# Reviewing an antibody Fv against D-ribose pyranase

Target, D-ribose pyranase from Lacticaseibacillus: MKKGVLLNSQISAVVADMGHWDTLGIGDLGMPVPKGTKKIDLSVKMGTPDLITVLRTTLTELEIQRVFLASEMKTENPKQLASIKKTVGDVPIVFIPQMELQDKVANTKAFVRTGEASHYSNVILESGVTF

Starting Fv: VH: EVQLVESGGGLVQPGGSLRLSCAASGFDFELFRIHWVRQAPGKGLEWVAYINPRFGSTSYADSVKGRFTISADTSKNTAYLQMNSLRAEDTAVYYCARHFVDDDGVATGAFGYWGQGTLVTVSS VL: DIQMTQSPSSLSASVGDRVTITCRASQSIDDYLAWYQQKPGKAPKLLIYSASTLVSGVPSRFSGSRSGTDFTLTISSLQPEDFATYYCQQYYSSSPWTFGQGTKVEIK

The two are predicted to dock like this:
């Protein structure tokens, strides 16, 4: 059995394949995922699993250098923004319009769909290096 | 207020070892990487290493890889730099540093908080 | 690694002068650039991040700008307390973080 915190096989495979500058999306129930982008659907029911649980777990095995968030989150979901800031710690956050964030999903290695139901609850993680 | 205090510098012979400490306060220690940045006398700044206390991940500059080990003790809010196989070119003031967070609470990759530094002299 | 080439290495200027310091990145780094002031015997102090955004409390005579891979720190009217060495630093690539070689500003 895997010894680490991240047990999900699909996320683990994507993380293991990611290099410097590669991106991974994690988001809410409503985020459009373009045809041709790998979608890892973890949703069970509304709210389960929540965004923060999946994000925190992924960050135990993925070194990131930058996080992209929707600018709209600042006004429309400040509670989730605060939770994301706490979870990503000192990693720089770049705010872009939601439509631009949606366009970036096409270039991700995968998009992880959670059960998160609150608005604009999407992150795009850009991989750094450990060496 | 964010404070970083280095200690453990001193005079050491080539091939010797020293352990530096960076005591942190005024922020949640687990949420921020602690960096070491050094400055040789009369020279510029060189990034050395970081540790992410939350996940234990580390990174090192090529110039110190294999000789220096960074660690952290979250119960003491302290990071350590174990320096082995010291060379004359390791002589520097060693600063610990943390990333800047702007007025909106957004972290940046700039170093906003620095200790006062501790001098390491490697000399025969 | 991303190299930051800073110029000039030193300059002398009088109080009230406009001072310009440049930093060139070896590749595109977007706006992920910081400027620091360091006085003798002190740690560096962050002045500017994101190429042009002043840290709260930094005097407005300091400004930063970008043109492609060229970055400029400007002191519009040099004051006696601005005697220091100035460094640029890129944070586009995490690990390593790289600094310019520094520019010493001497007031005469």
């Amino acid at each position: 059995m895997k010894k680490g915190v991240l047990l999900n096989s699909q996320i683990s495979a994507v993380v293991a394949d990611m290099g410097h500058w590669d991106t991974l999306g994690i988001g809410d129930l409503g985020m459009p995922v373009p045809k041709g982008t790998k979608k890892i659907d973890l949703s069970v029911k509304m709210g389960t699993p929540d965004l923060i649980t999946v994000l925190r777990t992924t960050l135990t095995e993925l070194e990131i250098q930058r996080v992209f968030l929707a600018s709209e989150m600042k006004t429309e979901n400040p509670k989730q923004l605060a939770s994301i800031k706490k979870t990503v710690g000192d990693v720089p956050i770049v705010f872009i319009p939601q439509m631009e964030l949606q366009d970036k999903v096409a270039n991700t290695k995968a998009f992880v769909r959670t059960g998160e139901a609150s608005h604009y609850s999407n992150v795009i993680l850009e991989s750094g290096v450990t060496f | 207020e964010v404070q970083l205090v280095e200690s453990g510098g001193g005079l050491v012979q080539p091939g010797g070892s020293l352990r530096l400490s960076c005591a942190a306060s005024g922020f949640d220690f687990e949420l921020f990487r602690i960096h070491w940045v050094r400055q040789a006398p009369g020279k510029g700044l060189e990034w050395v290493a970081y540790i992410n206390p939350r996940f234990g991940s580390t990174s090192y500059a090529d110039s110190v890889k294999g000789r220096f080990t960074i660690s952290a003790d979250t119960s003491k809010n302290t990071a350590y730099l174990q320096m082995n196989s010291l060379r004359a070119e390791d002589t520097a003031v060693y600063y610990c540093a943390r990333h800047f967070v702007d007025d909106d609470g957004v972290a940046t990759g700039a170093f906003g908080y620095w200790g006062q530094g501790t001098l390491v002299t490697v000399s025969s | 690694d991303i190299q930051m080439t800073q110029s000039p290495s030193s300059l002398s200027a009088s109080v009230g002068d406009r001072v310009t310091i440049t930093c060139r990145a070896s590749q595109s780094i977007d706006d992920y650039l910081a400027w620091y002031q360091q006085k003798p015997g002190k740690a560096p102090k962050l002045l500017i991040y994101s190429a042009s955004t002043l840290v709260s409390g930094v005097p407005s005579r300091f400004s930063g700008s970008r043109s492609g891979t060229d970055f400029t720190l400007t002191i519009s009217s040099l004051q006696p307390e601005d005697f220091a060495t100035y460094y640029c630093q890129q944070y586009y690539s995490s690990s390593p973080w790289t600094f310019g070689q520094g520019t010493k500003v001497e007031i005469k």

Binder residues are marked HC (heavy chain) or LC (light chain), and unmarked residues belong to the target. Numbering is sequential along each chain.

The site included two acidic loop residues: D90, which formed a salt bridge with HC R33, and E63, which hydrogen-bonded to CDR-H2. The heavy chain also met the helical residues L59, T60 and K85 to T87, while the light chain lay against the strand residues W21, Q65, R66 and V94. All structures and outcomes here came from comparing computed interfaces, and none was measured.

## HC D104->S and LC Y32->R

The backbone of HC D104 hydrogen-bonded to K85, and LC Y32 rested against R66 and V94. Benchmarked against the starting Fv, the variant ranked far lower for predicted binding.

It could not be placed reliably on the target. An arginine facing R66 may have been repelled, but neither replacement was tested separately. The starting Fv remained the working design.

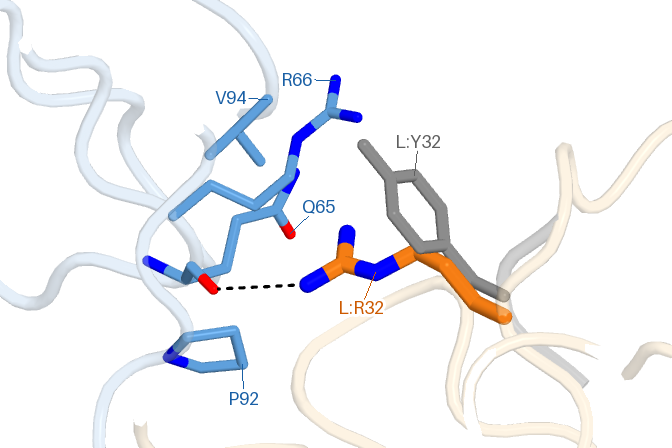
LC Y32->R near Q65, R66, P92 and V94, with the old side chain gray, the new one orange and target residues blue. Throughout, dashed lines are the polar contacts of just the one model drawn; the discussion ignores those that don't recur across predictions.

## HC F55->L, HC G105->F and HC A107->L

HC F55 covered L59 and T60, HC G105 grazed K85, and HC A107 sat against D90. Once these replacements were in the sequence, predicted affinity was far lower.

No dependable complex emerged, and the design was dropped. Larger side chains may have crowded CDR-H3, or the helix may have needed the aromatic ring.

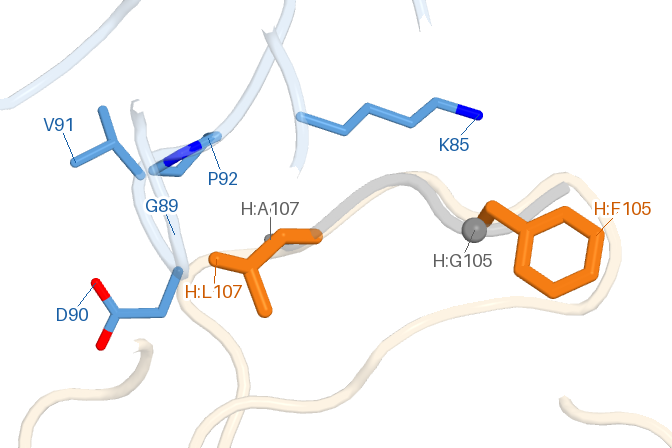
HC A107->L and HC G105->F laid onto the earlier design's pose, near K85, D90 and P92.

## HC S57->R and HC V106->Y

HC S57 hydrogen-bonded to E63, and HC V106 touched F95. Taken on its own, the prediction suggested that this variant might well bind far more tightly than the working design.

HC R57 lay against E63, formed a salt bridge with it, and hydrogen-bonded to the backbone of L59, T60 and L62. HC Y106 reached K85 as well as F95, while HC H99 eased away from D90. Arginine's reach, charge and several hydrogen-bond donors plausibly suited an acid flanked by backbone carbonyls, though either replacement could have contributed. Both were carried forward.

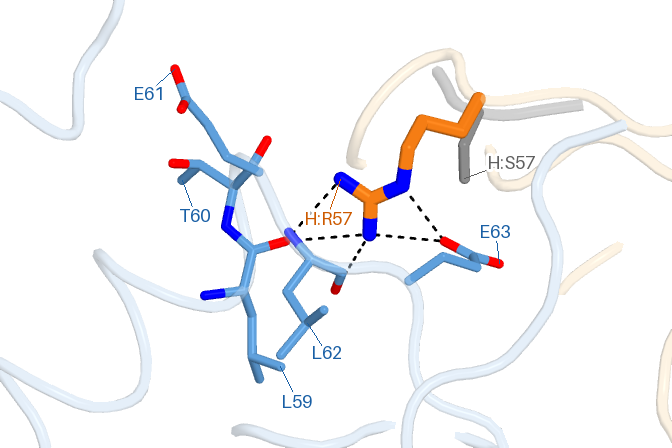
HC S57->R beside the target stretch from L59 to E63.

## LC Y92->L and LC S95->E

In CDR-L3, LC Y92 leaned on W21 and R66 and made a backbone hydrogen bond to R66. LC S95 brushed V129 and F131. Where both replacements were made, predicted affinity fell steeply.

The binding geometry was left uncertain. Losing a ring beside W21 or adding charge near hydrophobic residues could each have been costly. Neither replacement was kept.

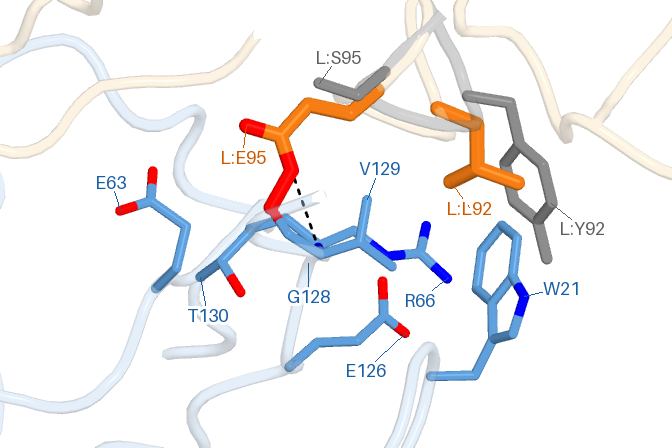
LC Y92->L and LC S95->E, with W21, R66 and V129 among the target residues drawn.

## HC T58->A and HC H99->F

HC T58 had only glancing contact with T130, as did HC H99 with D90. Set against the working design, the variant ranked higher for predicted binding.

HC F99 settled against D90, HC A58 stayed marginal, and HC D104 lost its backbone bond to K85. Closer packing around D90 was a plausible cause, although the two effects were not separated. Both replacements joined the working design.

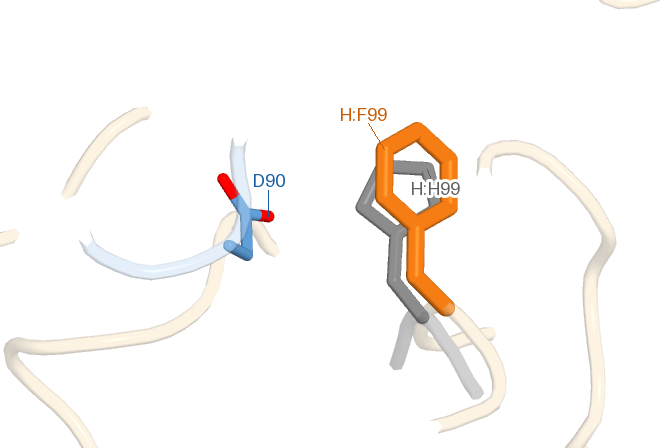
HC H99->F next to D90.

## HC Y106->V and LC Y32->F

HC Y106 spanned K85, I93 and F95, and LC Y32 touched R66. With this pair in the sequence, expected affinity was essentially unchanged.

HC V106 retained only I93, but LC F32 met both R66 and V94, and HC D104 regained its bond to K85. These shifts may have cancelled out, or the earlier gain may have owed more to HC R57 than to HC Y106. The working design stayed as it was.

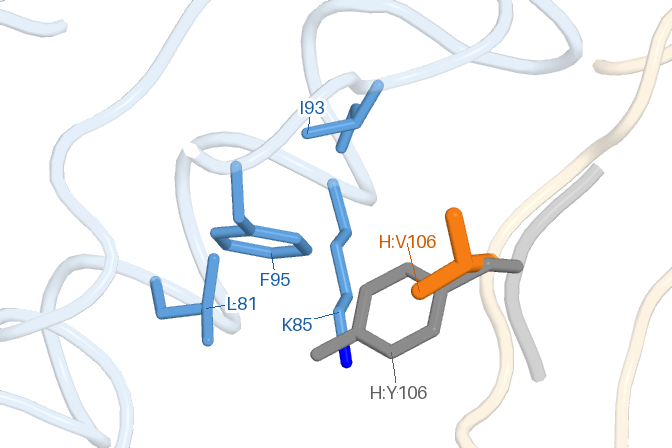
HC Y106->V among L81, K85, I93 and F95.

## HC L31->Q, HC R33->A and HC R57->N

HC L31 and HC R33 both bonded to D90 through their backbones, and HC R33 added packing and a salt bridge. HC R57 held E63 and the neighbouring backbone. As modelled, this variant might well bind less tightly than the working design.

The backbone bonds to D90 survived, HC Q31 bonded to the K86 backbone, and HC N57 bonded to E63. However, both salt bridges disappeared, along with the packing of HC Y50 against E63. Neutral hydrogen bonds apparently did not make up for the charge pairs, and the design was set aside.

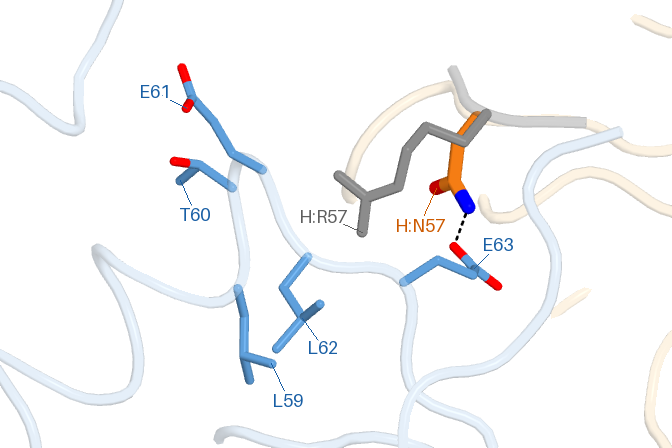
HC R57->N alongside L59, T60, L62 and E63.

## HC F55->P, HC A107->V and LC S93->Y

HC F55 lay over L59 and T60, HC A107 met D90, and LC S93 met W21. Where these replacements were made, computed affinity dropped sharply.

No trustworthy arrangement was found, so contacts could not explain the result. Proline may have distorted CDR-H2, or the larger residues may have lacked room. None was retained.

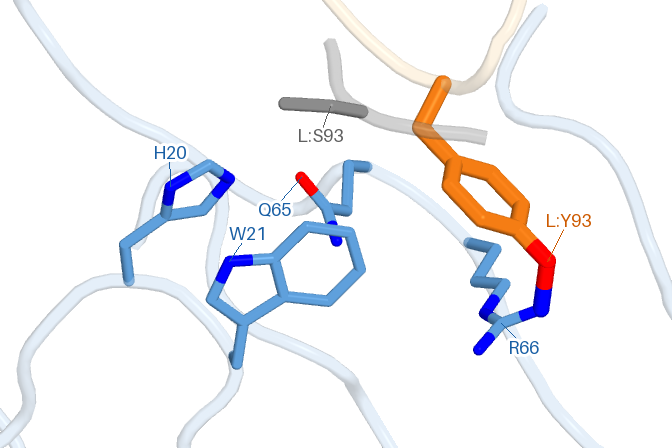
LC S93->Y near H20, W21, Q65 and R66.

## HC G105->I and LC S95->R

HC G105 just reached K85, and LC S95 just reached V129. Compared with the working design, the variant ranked far lower for predicted binding.

LC R95 gained packing against V129 and F131 and a bond to the F131 backbone, while HC I105 added nothing. Meanwhile HC S59 lost its own bond to that backbone, and HC R57 its packing against E63. The new arginine may have displaced more useful contacts, or CDR-H3 may have needed glycine's flexibility. The pair was discarded.

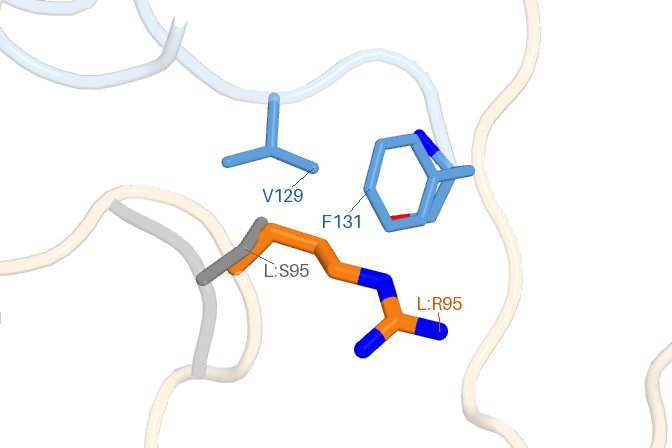
LC S95->R beside V129 and F131.

## HC F55->L, HC S59->G and HC G105->L

HC F55 rested on L59 and T60, HC S59 bonded to the F131 backbone, and HC G105 skimmed K85. Once all three were replaced, predicted affinity was much lower.

HC L55 scarcely reached L59, HC G59 had no lasting contact, and HC Y50 and HC R57 stopped packing against E63. HC L105 did gain a backbone bond to K85. A general loosening of CDR-H2 probably contributed, and the working design stood.

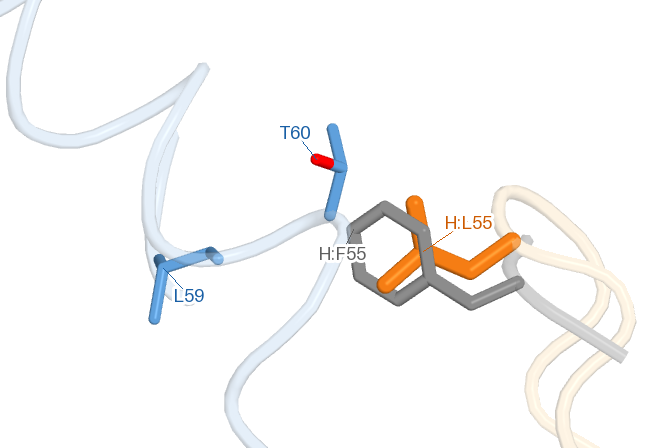
HC F55->L opposite L59 and T60.

## HC A107->P, HC T108->V and LC V55->L

HC A107 sat against D90, HC T108 lightly touched D90 and P92, and LC V55 had no consistent target contact. Judged on its prediction, this variant might well bind more tightly than the working design.

HC P107 kept the D90 contact, and neither other residue engaged the target steadily, so the contacts did not explain the gain. Proline restricts the backbone and may have steadied CDR-H3 in a suitable shape. All three replacements were carried forward.

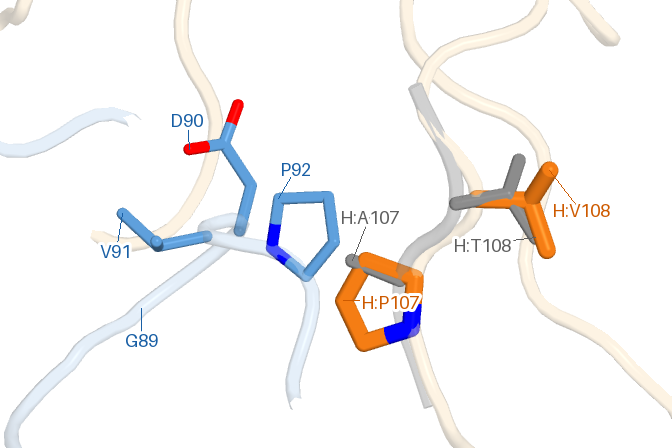
HC A107->P and HC T108->V by the target loop from G89 to P92.

## HC G105->E, HC Y106->R and HC P107->R

Along CDR-H3, HC G105 grazed K85, HC Y106 covered K85, I93 and F95, and HC P107 met D90. Where this stretch was replaced, modelled affinity fell a long way.

HC R106 bonded to the backbone of K85, G89 and I93, and new packing appeared nearby. Yet HC E105 only brushed I93 and F95, HC R107 found no steady partner, HC R33 lost its packing against D90, and HC Y50 and HC N52 lost contacts with E63. The charged loop may have unsettled the hold on both acids. It was not adopted.

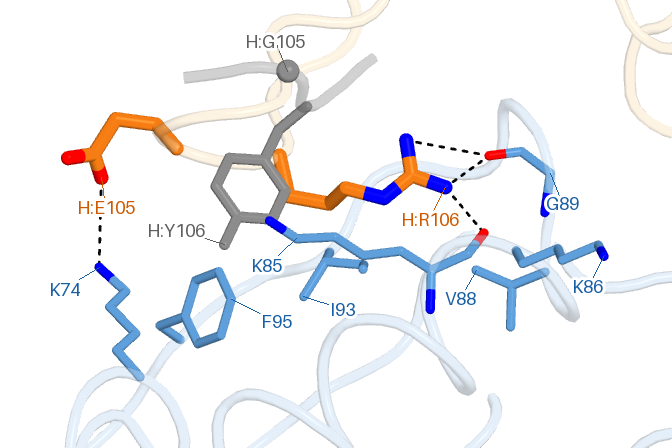
HC Y106->R and HC G105->E near K85, G89, I93 and F95.

## LC Y32->Q and LC Y92->F

LC Y32 touched R66, while LC Y92 leaned on W21 and bonded to R66 through its backbone. Benchmarked against the working design, the variant ranked about equally for predicted binding.

LC Q32 lost steady contact, but LC F92 kept the tyrosine's interactions and also lay against R66. HC K65 picked up F131. The LC Y92 hydroxyl and the LC Y32 ring thus seemed dispensable in this combination. The working design was unchanged.

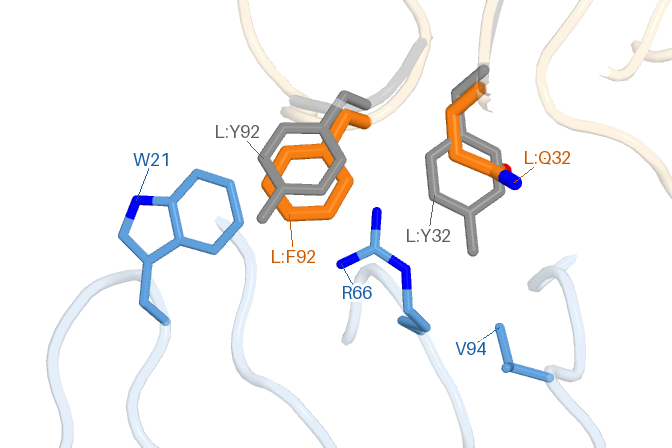
LC Y92->F and LC Y32->Q around W21, R66 and V94.

## HC N52->Y and HC F99->H

HC N52 hydrogen-bonded to E63, and HC F99 pressed against D90. With both replacements present, expected affinity was far lower.

HC Y52 bonded to the V88 backbone instead, while HC H99 still met D90. HC Y50 lost its E63 packing and HC S59 its F131 bond, although HC K65 and LC Y92 gained packing. The bulky tyrosine may have disrupted the network around E63, with the return to histidine possibly adding to the cost. Neither was kept.

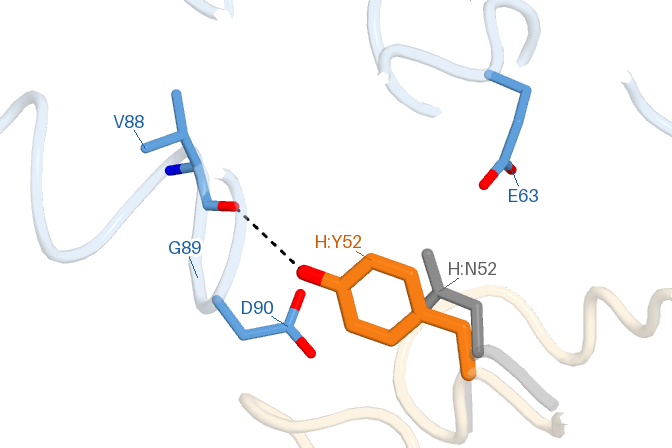
HC N52->Y with E63, V88, G89 and D90.

## HC R54->A and HC G109->K

HC R54 bonded to the T87 backbone, and HC G109 lay just within reach of P92. Taken as a whole, the variant was predicted to bind far less tightly than the working design.

Its position on the target was unresolved. Alanine could not supply the side-chain hydrogen bond, and lysine may not have fitted in place of glycine. The design was dropped.

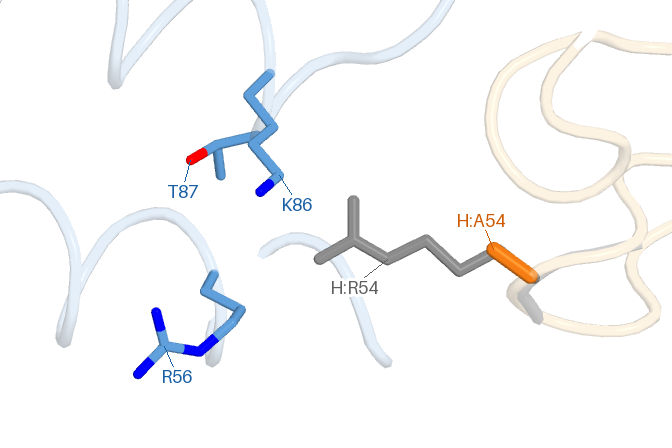
HC R54->A laid onto the earlier design's pose, near R56, K86 and T87.

## HC R54->D, HC F55->L and HC R57->V

HC R54 held the T87 backbone, HC F55 covered L59 and T60, and HC R57 engaged E63 and the adjacent backbone. Where these replacements were made, predicted affinity declined.

HC D54 formed a salt bridge with R56, but HC L55 and HC V57 made only faint contact. HC Y50 and HC N52 lost contacts with E63, and HC S59 its bond to F131. The new charge pair apparently could not offset the wider loss across CDR-H2, and the working design was retained.

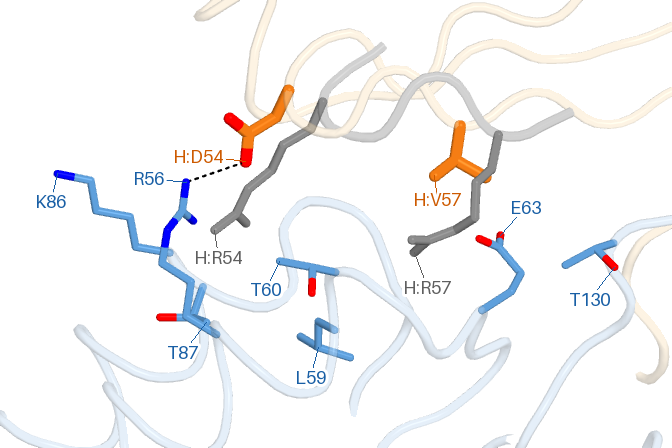
HC R57->V and HC R54->D, with R56, E63 and T87 among the target residues drawn.

## The final design and what the target wants

The best design overall: VH: EVQLVESGGGLVQPGGSLRLSCAASGFDFELFRIHWVRQAPGKGLEWVAYINPRFGRASYADSVKGRFTISADTSKNTAYLQMNSLRAEDTAVYYCARFFVDDDGYPVGAFGYWGQGTLVTVSS VL: DIQMTQSPSSLSASVGDRVTITCRASQSIDDYLAWYQQKPGKAPKLLIYSASTLLSGVPSRFSGSRSGTDFTLTISSLQPEDFATYYCQQYYSSSPWTFGQGTKVEIK

It combined HC S57->R, HC T58->A, HC H99->F, HC V106->Y, HC A107->P, HC T108->V and LC V55->L. It ranked far above the starting Fv for predicted binding, with a confidently modelled interface.

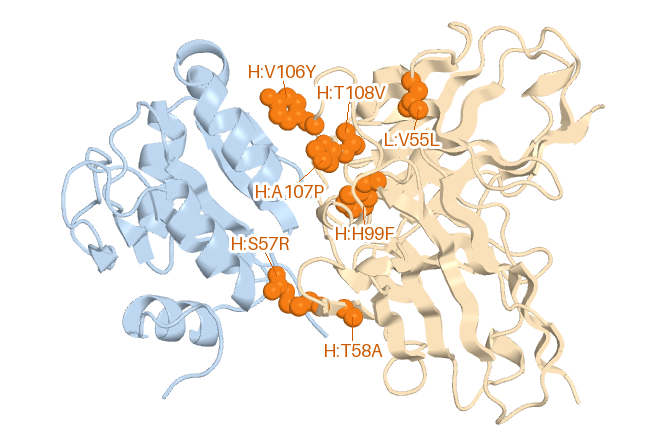
The final complex, with the target pale blue, the binder pale orange and side chains that differ from the start as orange spheres.

The predictions favored an arginine at each of the two acids, with close packing around it. At D90, that meant HC R33, supported by the CDR-H1 backbone and the rings of HC F32, HC F99 and HC P107. At E63, it meant HC R57, with HC Y50 and HC N52 as hydrogen-bond partners. Nearby, the preferred designs kept aromatic HC F55 over L59 and T60, and hydrogen-bonding side chains at HC R54 and HC S59 for the target's backbone.

An aromatic ring at LC position 92 appeared to suit W21, with or without a hydroxyl. There was some latitude at HC position 106 (tyrosine or valine) and LC position 32 (tyrosine, phenylalanine or glutamine).

The predictions disfavored designs that removed either salt-bridging arginine, replaced HC F55 or a CDR-H3 glycine (HC G105 or HC G109), or put a branched or long side chain at HC position 107. These replacements always came with others, so their individual costs remained uncertain. Above all, the predictions favored preserving the contacts around E63 and D90 over trading them for new ones elsewhere.